User: The target is a type II toxin-antitoxin system RelE/ParE family toxin from Lachnospiraceae, and the binder is a 92-residue minibinder.

Target: MLNVDFYHKSNGECSVREYLDSLTPKLRTKMLRSIMLLEEFGTGLRMPYSGAIGDGIFELRSIVGNDITRVLYFFVEGNTAILTNGFTKKTQKTPAGKIKKANLYRTDYYMKNNSKE

Starting design: RRFEERVRRFSISGYDIEITVRPSKELKPPRFRSSGNRLRGRRYDEKNGHRYVVTAEMKAKDGSKLDSEDRFIRNLFLGFSDMVFDDVIKRR

In silico complex, binder last:
Amino acid sequence: MLNVDFYHKSNGECSVREYLDSLTPKLRTKMLRSIMLLEEFGTGLRMPYSGAIGDGIFELRSIVGNDITRVLYFFVEGNTAILTNGFTKKTQKTPAGKIKKANLYRTDYYMKNNSKE
Amino acid sequence: RRFEERVRRFSISGYDIEITVRPSKELKPPRFRSSGNRLRGRRYDEKNGHRYVVTAEMKAKDGSKLDSEDRFIRNLFLGFSDMVFDDVIKRR
Repeated sequence: MLNVDFYHKSNGECSVREYLDSLTPKLRTKMLRSIMLLEEFGTGLRMPYSGAIGDGIFELRSIVGNDITRVLYFFVEGNTAILTNGFTKKTQKTPAGKIKKANLYRTDYYMKNNSKE
Repeated sequence: RRFEERVRRFSISGYDIEITVRPSKELKPPRFRSSGNRLRGRRYDEKNGHRYVVTAEMKAKDGSKLDSEDRFIRNLFLGFSDMVFDDVIKRR
């Protein structure tokens, strides 16, 4: 089983926690299912629940009706995935800003957890 | 072998979570109770003429206290509880 953790900013804030709390119960339950499947299947999790976005960033996926929820994550040593941020897609716009945010959080994670680098 | 109860265990973001689904003769309102780093809840549900009790337990691995009134903790607890019940029962 994979360890699944949420990224936390230095001040303790957690983007994924805020995102999950912003969802309706139905959307939240569906995304929590995808998170549980990530814990269960780890790197073996595939479409339609997960997809690679590039540069080691992955996307958890869930759909309820017309609402498309996404949570971005990356893998670290120690059989662990770190969830960085989430969003709900209802627009034609691409989530480039969300991917950029995930990369910023990944860089911050490594700086804090690998300070000897 | 046939089923008496179904148990699902997982660990997410520093919480250990255990959900148990068992047959029940009762239907009662949900209950929540926290003590130290643990939160325990029960809810009852019915499907196809059969009643069930869903017991959920959550534990903070770092020993920090769990507050059943914290919105995130409550949402997480209820969300996983609903998810597991749906998986166990909606297979048919």

How does the design sit?

Model: All structures and binding effects here are computed, with no experimental measurements behind them. The binder's first strand lays Phe10 on target Met36 and Ile12 on target Phe6 and Ile35, and the following loop pairs backbones with target Val4. The binder's helix runs from target Arg17 and Asp21 across Leu32 to Arg33.

User: Does R71P give the target a stronger partner than the starting design?

Model: No, a weaker one is predicted. Binder Arg71 packs against target Asp21 and hydrogen-bonds to its backbone. Proline only grazes that residue and cannot donate the bond, which probably explains the loss.

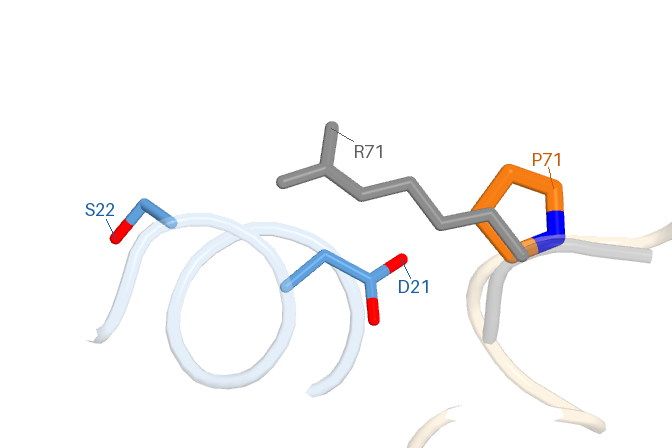
R71P near target Asp21 and Ser22, with the old side chain gray, the new one orange and target residues blue. The close-ups each come from a single predicted structure, whose polar contacts are dashed; only those that persist from model to model count as bonds in the text.

User: Is the N75E mutant going to bind worse?

Model: Yes, far worse in the prediction. Asn75, on the binder's helix, hydrogen-bonds to target Asp21 and Arg28. The mutant finds no reliable placement, perhaps because glutamate brings a negative charge close to Asp21.

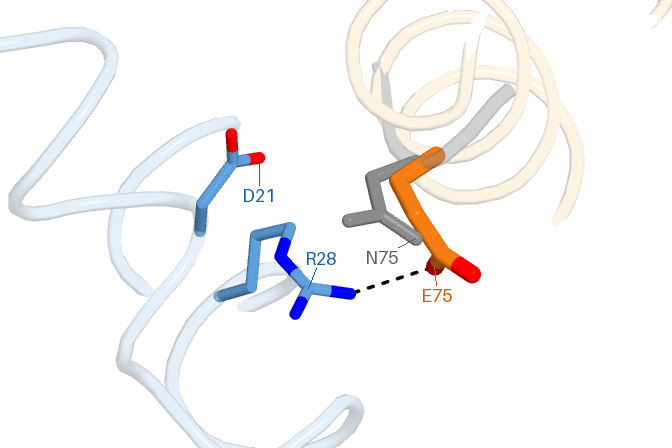
N75E near target Asp21 and Arg28.

User: What's the binding verdict on S13D?

Model: Favorable: stronger predicted binding, making this the best design so far. Like serine, aspartate in this loop pairs with target Val4 and rests on Phe6. It adds hydrogen bonds to the target's Phe6 backbone and His8, plus a salt bridge to Arg17. Binder Tyr15 also gains a bond to Arg17, while binder Asp70 loses its bridge there. The gains apparently outweigh that loss and the like charge of nearby target Asp5.

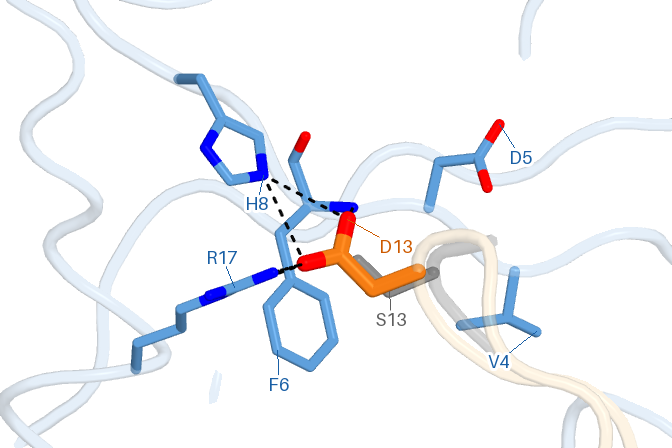
S13D among target Val4, Asp5, Phe6, His8 and Arg17.

User: Do I12V, D13N, R71A and F72Y together make a stronger partner than the best design so far?

Model: No, a much weaker one is expected. Binder Val12 keeps isoleucine's contacts, but neutral Asn13 loses target His8 and Arg17, Ala71 lets go of target Asp21, and Tyr72 leaves target Phe6. Binder Tyr15 and Asn75 also lose hydrogen bonds. No single replacement can be blamed.

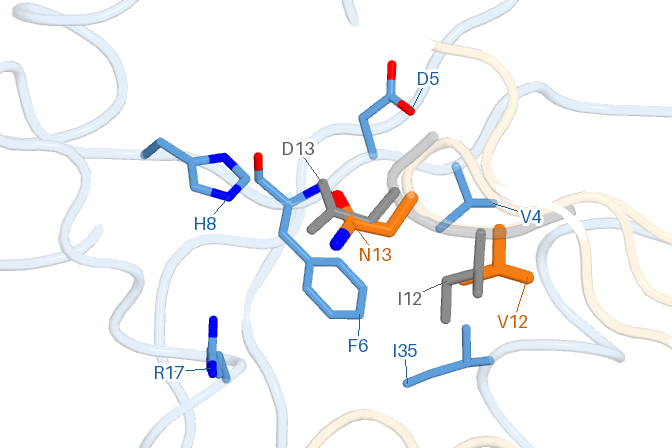
D13N and I12V near target Phe6, His8, Arg17 and Ile35.

User: Does S11K bind worse?

Model: No, about equally by prediction, so Ser11 stays. This strand position bonds to target Glu39 through the backbone before and after, which may be why the side chain matters little.

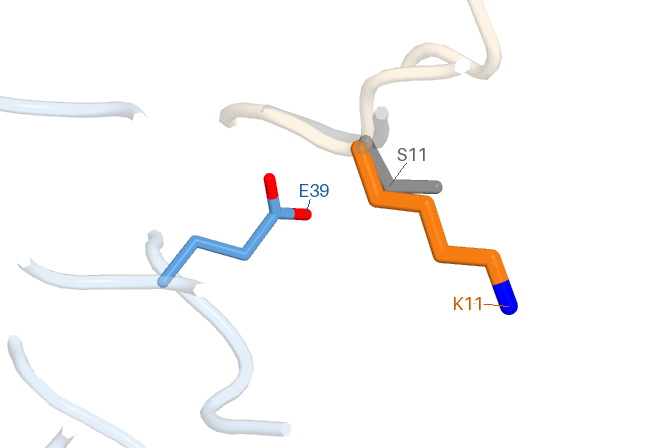
S11K beside target Glu39.

User: What's the verdict on K59T?

Model: Favorable: binding is modelled as stronger, and this becomes the best design so far. Neither lysine nor threonine holds a lasting target contact from this binder strand, so contacts don't explain the gain.

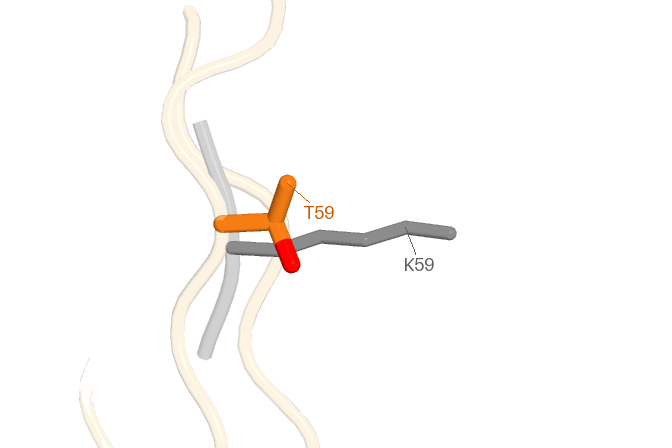
K59T, with no target residue close enough to draw.

User: Do F10Y, I12L, F80M and D86E give the target a stronger partner?

Model: Yes, a stronger one is predicted, and all four carry forward. On the strand, binder Leu12 adds target Val4 to isoleucine's contacts with Phe6, Ile35 and Met36, and Tyr10 still lies on Met36. On the helix, binder Met80 still covers target Leu32 and Met36, Met83 shifts from Leu32 to Met36, and Glu86, like aspartate, only brushes target Arg33. A better hydrophobic fit is plausible, but no replacement can take individual credit.

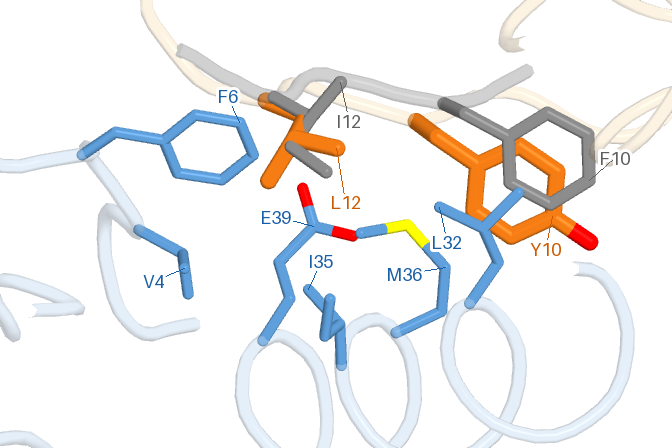
I12L and F10Y near target Val4, Phe6, Ile35 and Met36.

User: Is D87E going to bind worse?

Model: No, about equally in the model, so Asp87 remains. Either acid bridges from the binder's helix to target Arg33, suggesting that charge matters more than length. Binder Met83 regains target Leu32 without evident benefit.

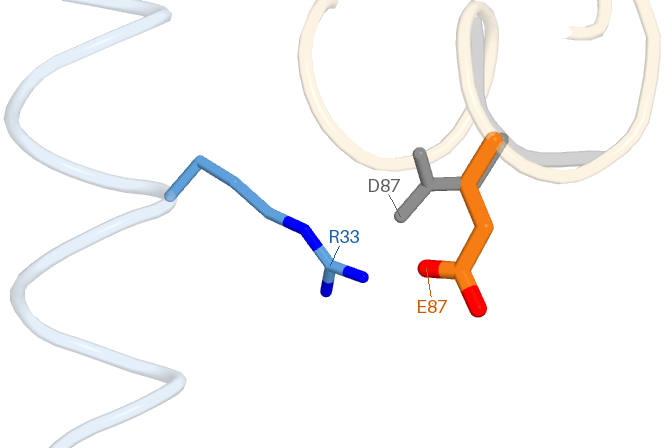
D87E beside target Arg33.

User: How does D67S come out?

Model: Unfavorable: much weaker predicted binding, with no dependable pose. Binder Asp67 sits in a loop without a stable target contact, so the interface offers no explanation. It might support the binder's own shape.

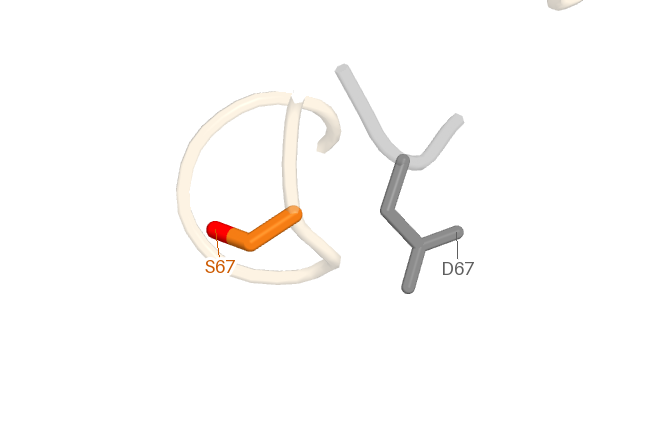
D67S laid onto the earlier pose, with no target residue close enough to draw.

User: Does F72D make a stronger partner?

Model: No, a far weaker one is predicted. Phe72, on the binder's helix, nestles against target Phe6, Arg17 and Asp21. With aspartate, the placement becomes uncertain, probably because a small acid cannot replace the ring's packing and would face Asp21.

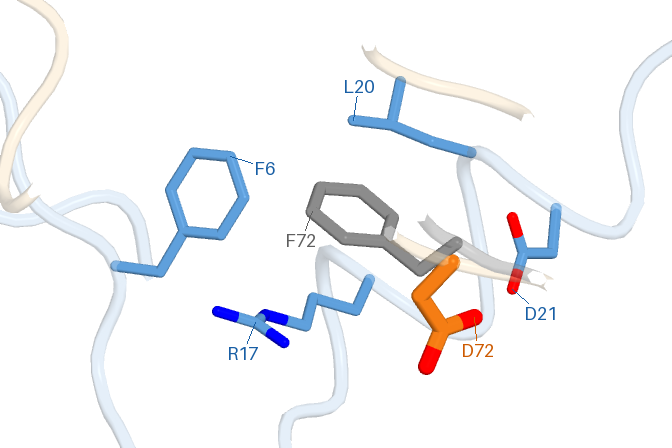
F72D laid onto the earlier pose near target Phe6, Arg17, Leu20 and Asp21.

User: Will the mutant with Y10V, R71S, F72Y and L76M bind worse?

Model: Yes, it is expected to be far worse. Binder Val10 and Met76 keep their positions' contacts with target Met36 and Leu32, respectively. Ser71 loses arginine's bond to target Asp21, and Tyr72 retains only target Arg17. Both mutants carrying Tyr72 lose Phe6, but both also remove binder Arg71, so the causes remain entangled.

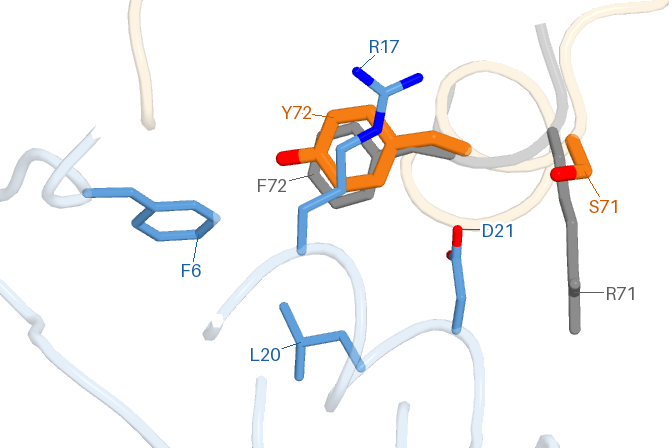
F72Y and R71S near target Phe6, Arg17 and Asp21.

User: What's the verdict on S11L, D13W, M83D and D87E?

Model: Unfavorable: far weaker computed binding, with no trustworthy placement. Tryptophan removes binder Asp13's polar side chain, and aspartate puts a charge where binder Met83 leans on target Arg33 and Met36. These seem likelier causes than the other two, since D87E alone is neutral and position 11 bonds through the backbone.

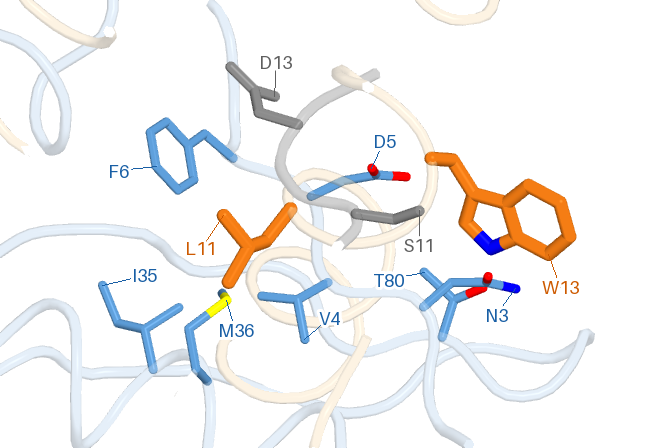
D13W and S11L laid onto the earlier pose near target Val4, Asp5, Phe6 and Met36.

User: Does Y15W give the target a stronger partner?

Model: No, an equivalent one is predicted, so Tyr15 stays. Tryptophan on the binder's second strand gives up tyrosine's hydrogen bond to target Arg17, suggesting that bond is dispensable. Meanwhile, binder Phe72 gains target Leu20, and binder Leu12 loses target Ile35.

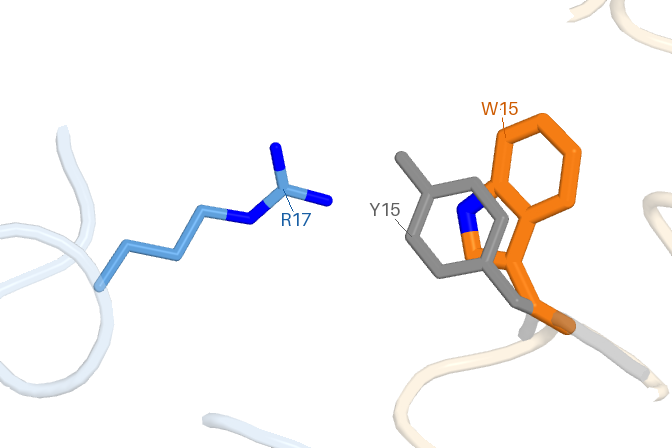
Y15W beside target Arg17.

User: Is N75S going to bind worse?

Model: Yes, worse by prediction. Serine, like asparagine, bonds to target Asp21 and touches Arg28. However, binder Arg71 loses its bond to Asp21's backbone, a loss that binder Glu86's new bridge to target Arg33 apparently cannot offset.

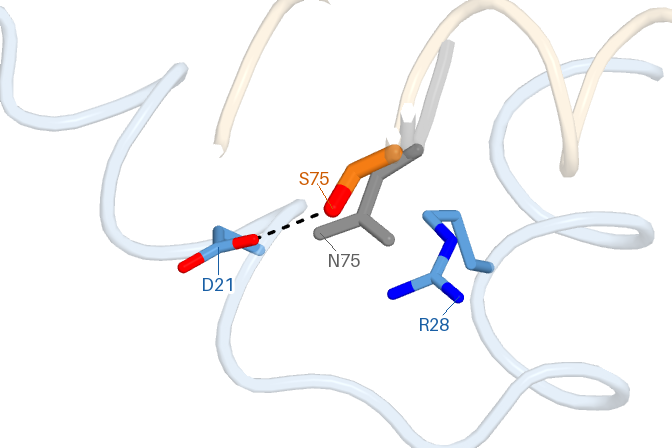
N75S near target Asp21 and Arg28.

User: What's the binding verdict on L12N?

Model: Unfavorable: much weaker modelled binding. Binder Leu12 fits among target Val4, Phe6, Ile35 and Met36. The mutant adopts a different pose, with Asn12 against target Asn79. A polar amide probably suits that greasy patch poorly.

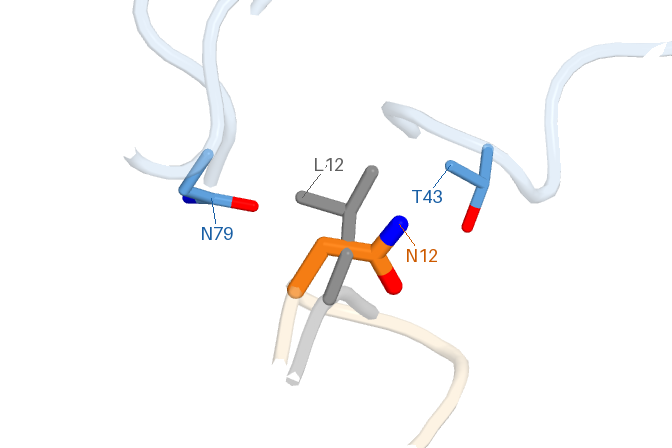
L12N near target Thr43 and Asn79, with the old binder laid onto the new pose.

User: Do D13P, F72N, N75R and L76F make a stronger partner?

Model: No, a far weaker one is predicted, with no convincing pose. Proline removes binder Asp13's charge and backbone NH, and asparagine removes the Phe72 ring. Bulkier residues replace binder Asn75 at target Asp21 and binder Leu76 at target Leu32. Any of these could contribute.

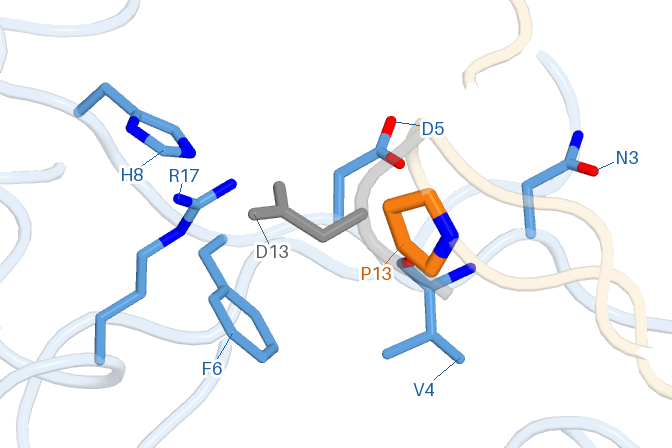
D13P laid onto the earlier pose near target Val4, Phe6, His8 and Arg17.

User: Does R51K bind worse?

Model: No, about equally in the prediction, so Arg51 stays. The replacement keeps the positive charge on a binder strand, and neither residue consistently reaches the target.

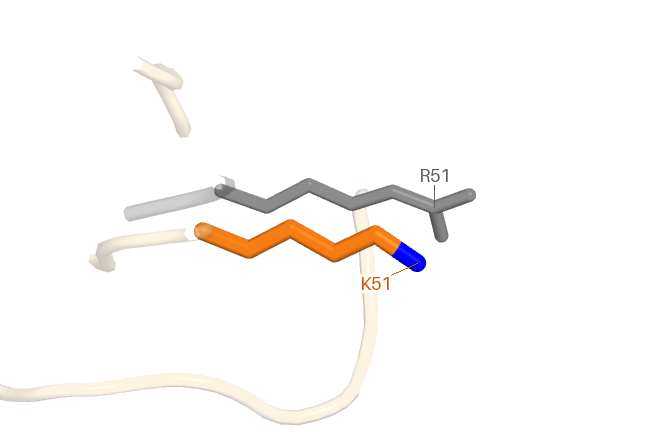
R51K, with no target residue close enough to draw.

User: Which design is best overall?

Model: The one carrying F10Y, I12L, S13D, K59T, F80M and D86E. Its predicted binding is far stronger than the start's, and its interface is modelled with confidence.

Final design: RRFEERVRRYSLDGYDIEITVRPSKELKPPRFRSSGNRLRGRRYDEKNGHRYVVTAEMTAKDGSKLDSEDRFIRNLFLGMSDMVFEDVIKRR

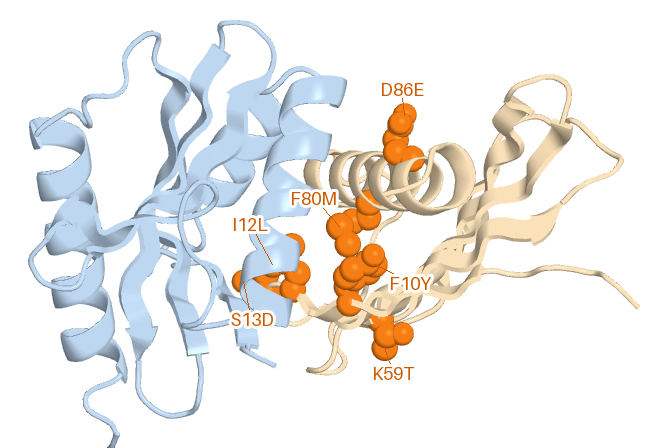
The final complex, with the target pale blue, the binder pale orange and side chains that differ from the start as orange spheres.

User: What does this target want from a binder?

Model: The predictions favor hydrophobic cover for the target's Val4, Phe6, Leu32, Ile35 and Met36. The binder supplies it with leucine at 12 and phenylalanine at 72, alongside Tyr10, Leu76, Met80 and Met83, whose individual contributions are not isolated.

Around that patch, they favor aspartate at binder position 13 for target His8 and Arg17, and Arg71 and Asn75 for target Asp21. Either acid at 87 serves target Arg33, and positions 11, 15 and 51 tolerate the replacements tried. Away from the interface, Thr59 and Asp67 are preferred for reasons the contacts don't reveal.

The predictions argue against asparagine at binder position 12, serine at 67, proline at 71, aspartate at 72, and glutamate or serine at 75.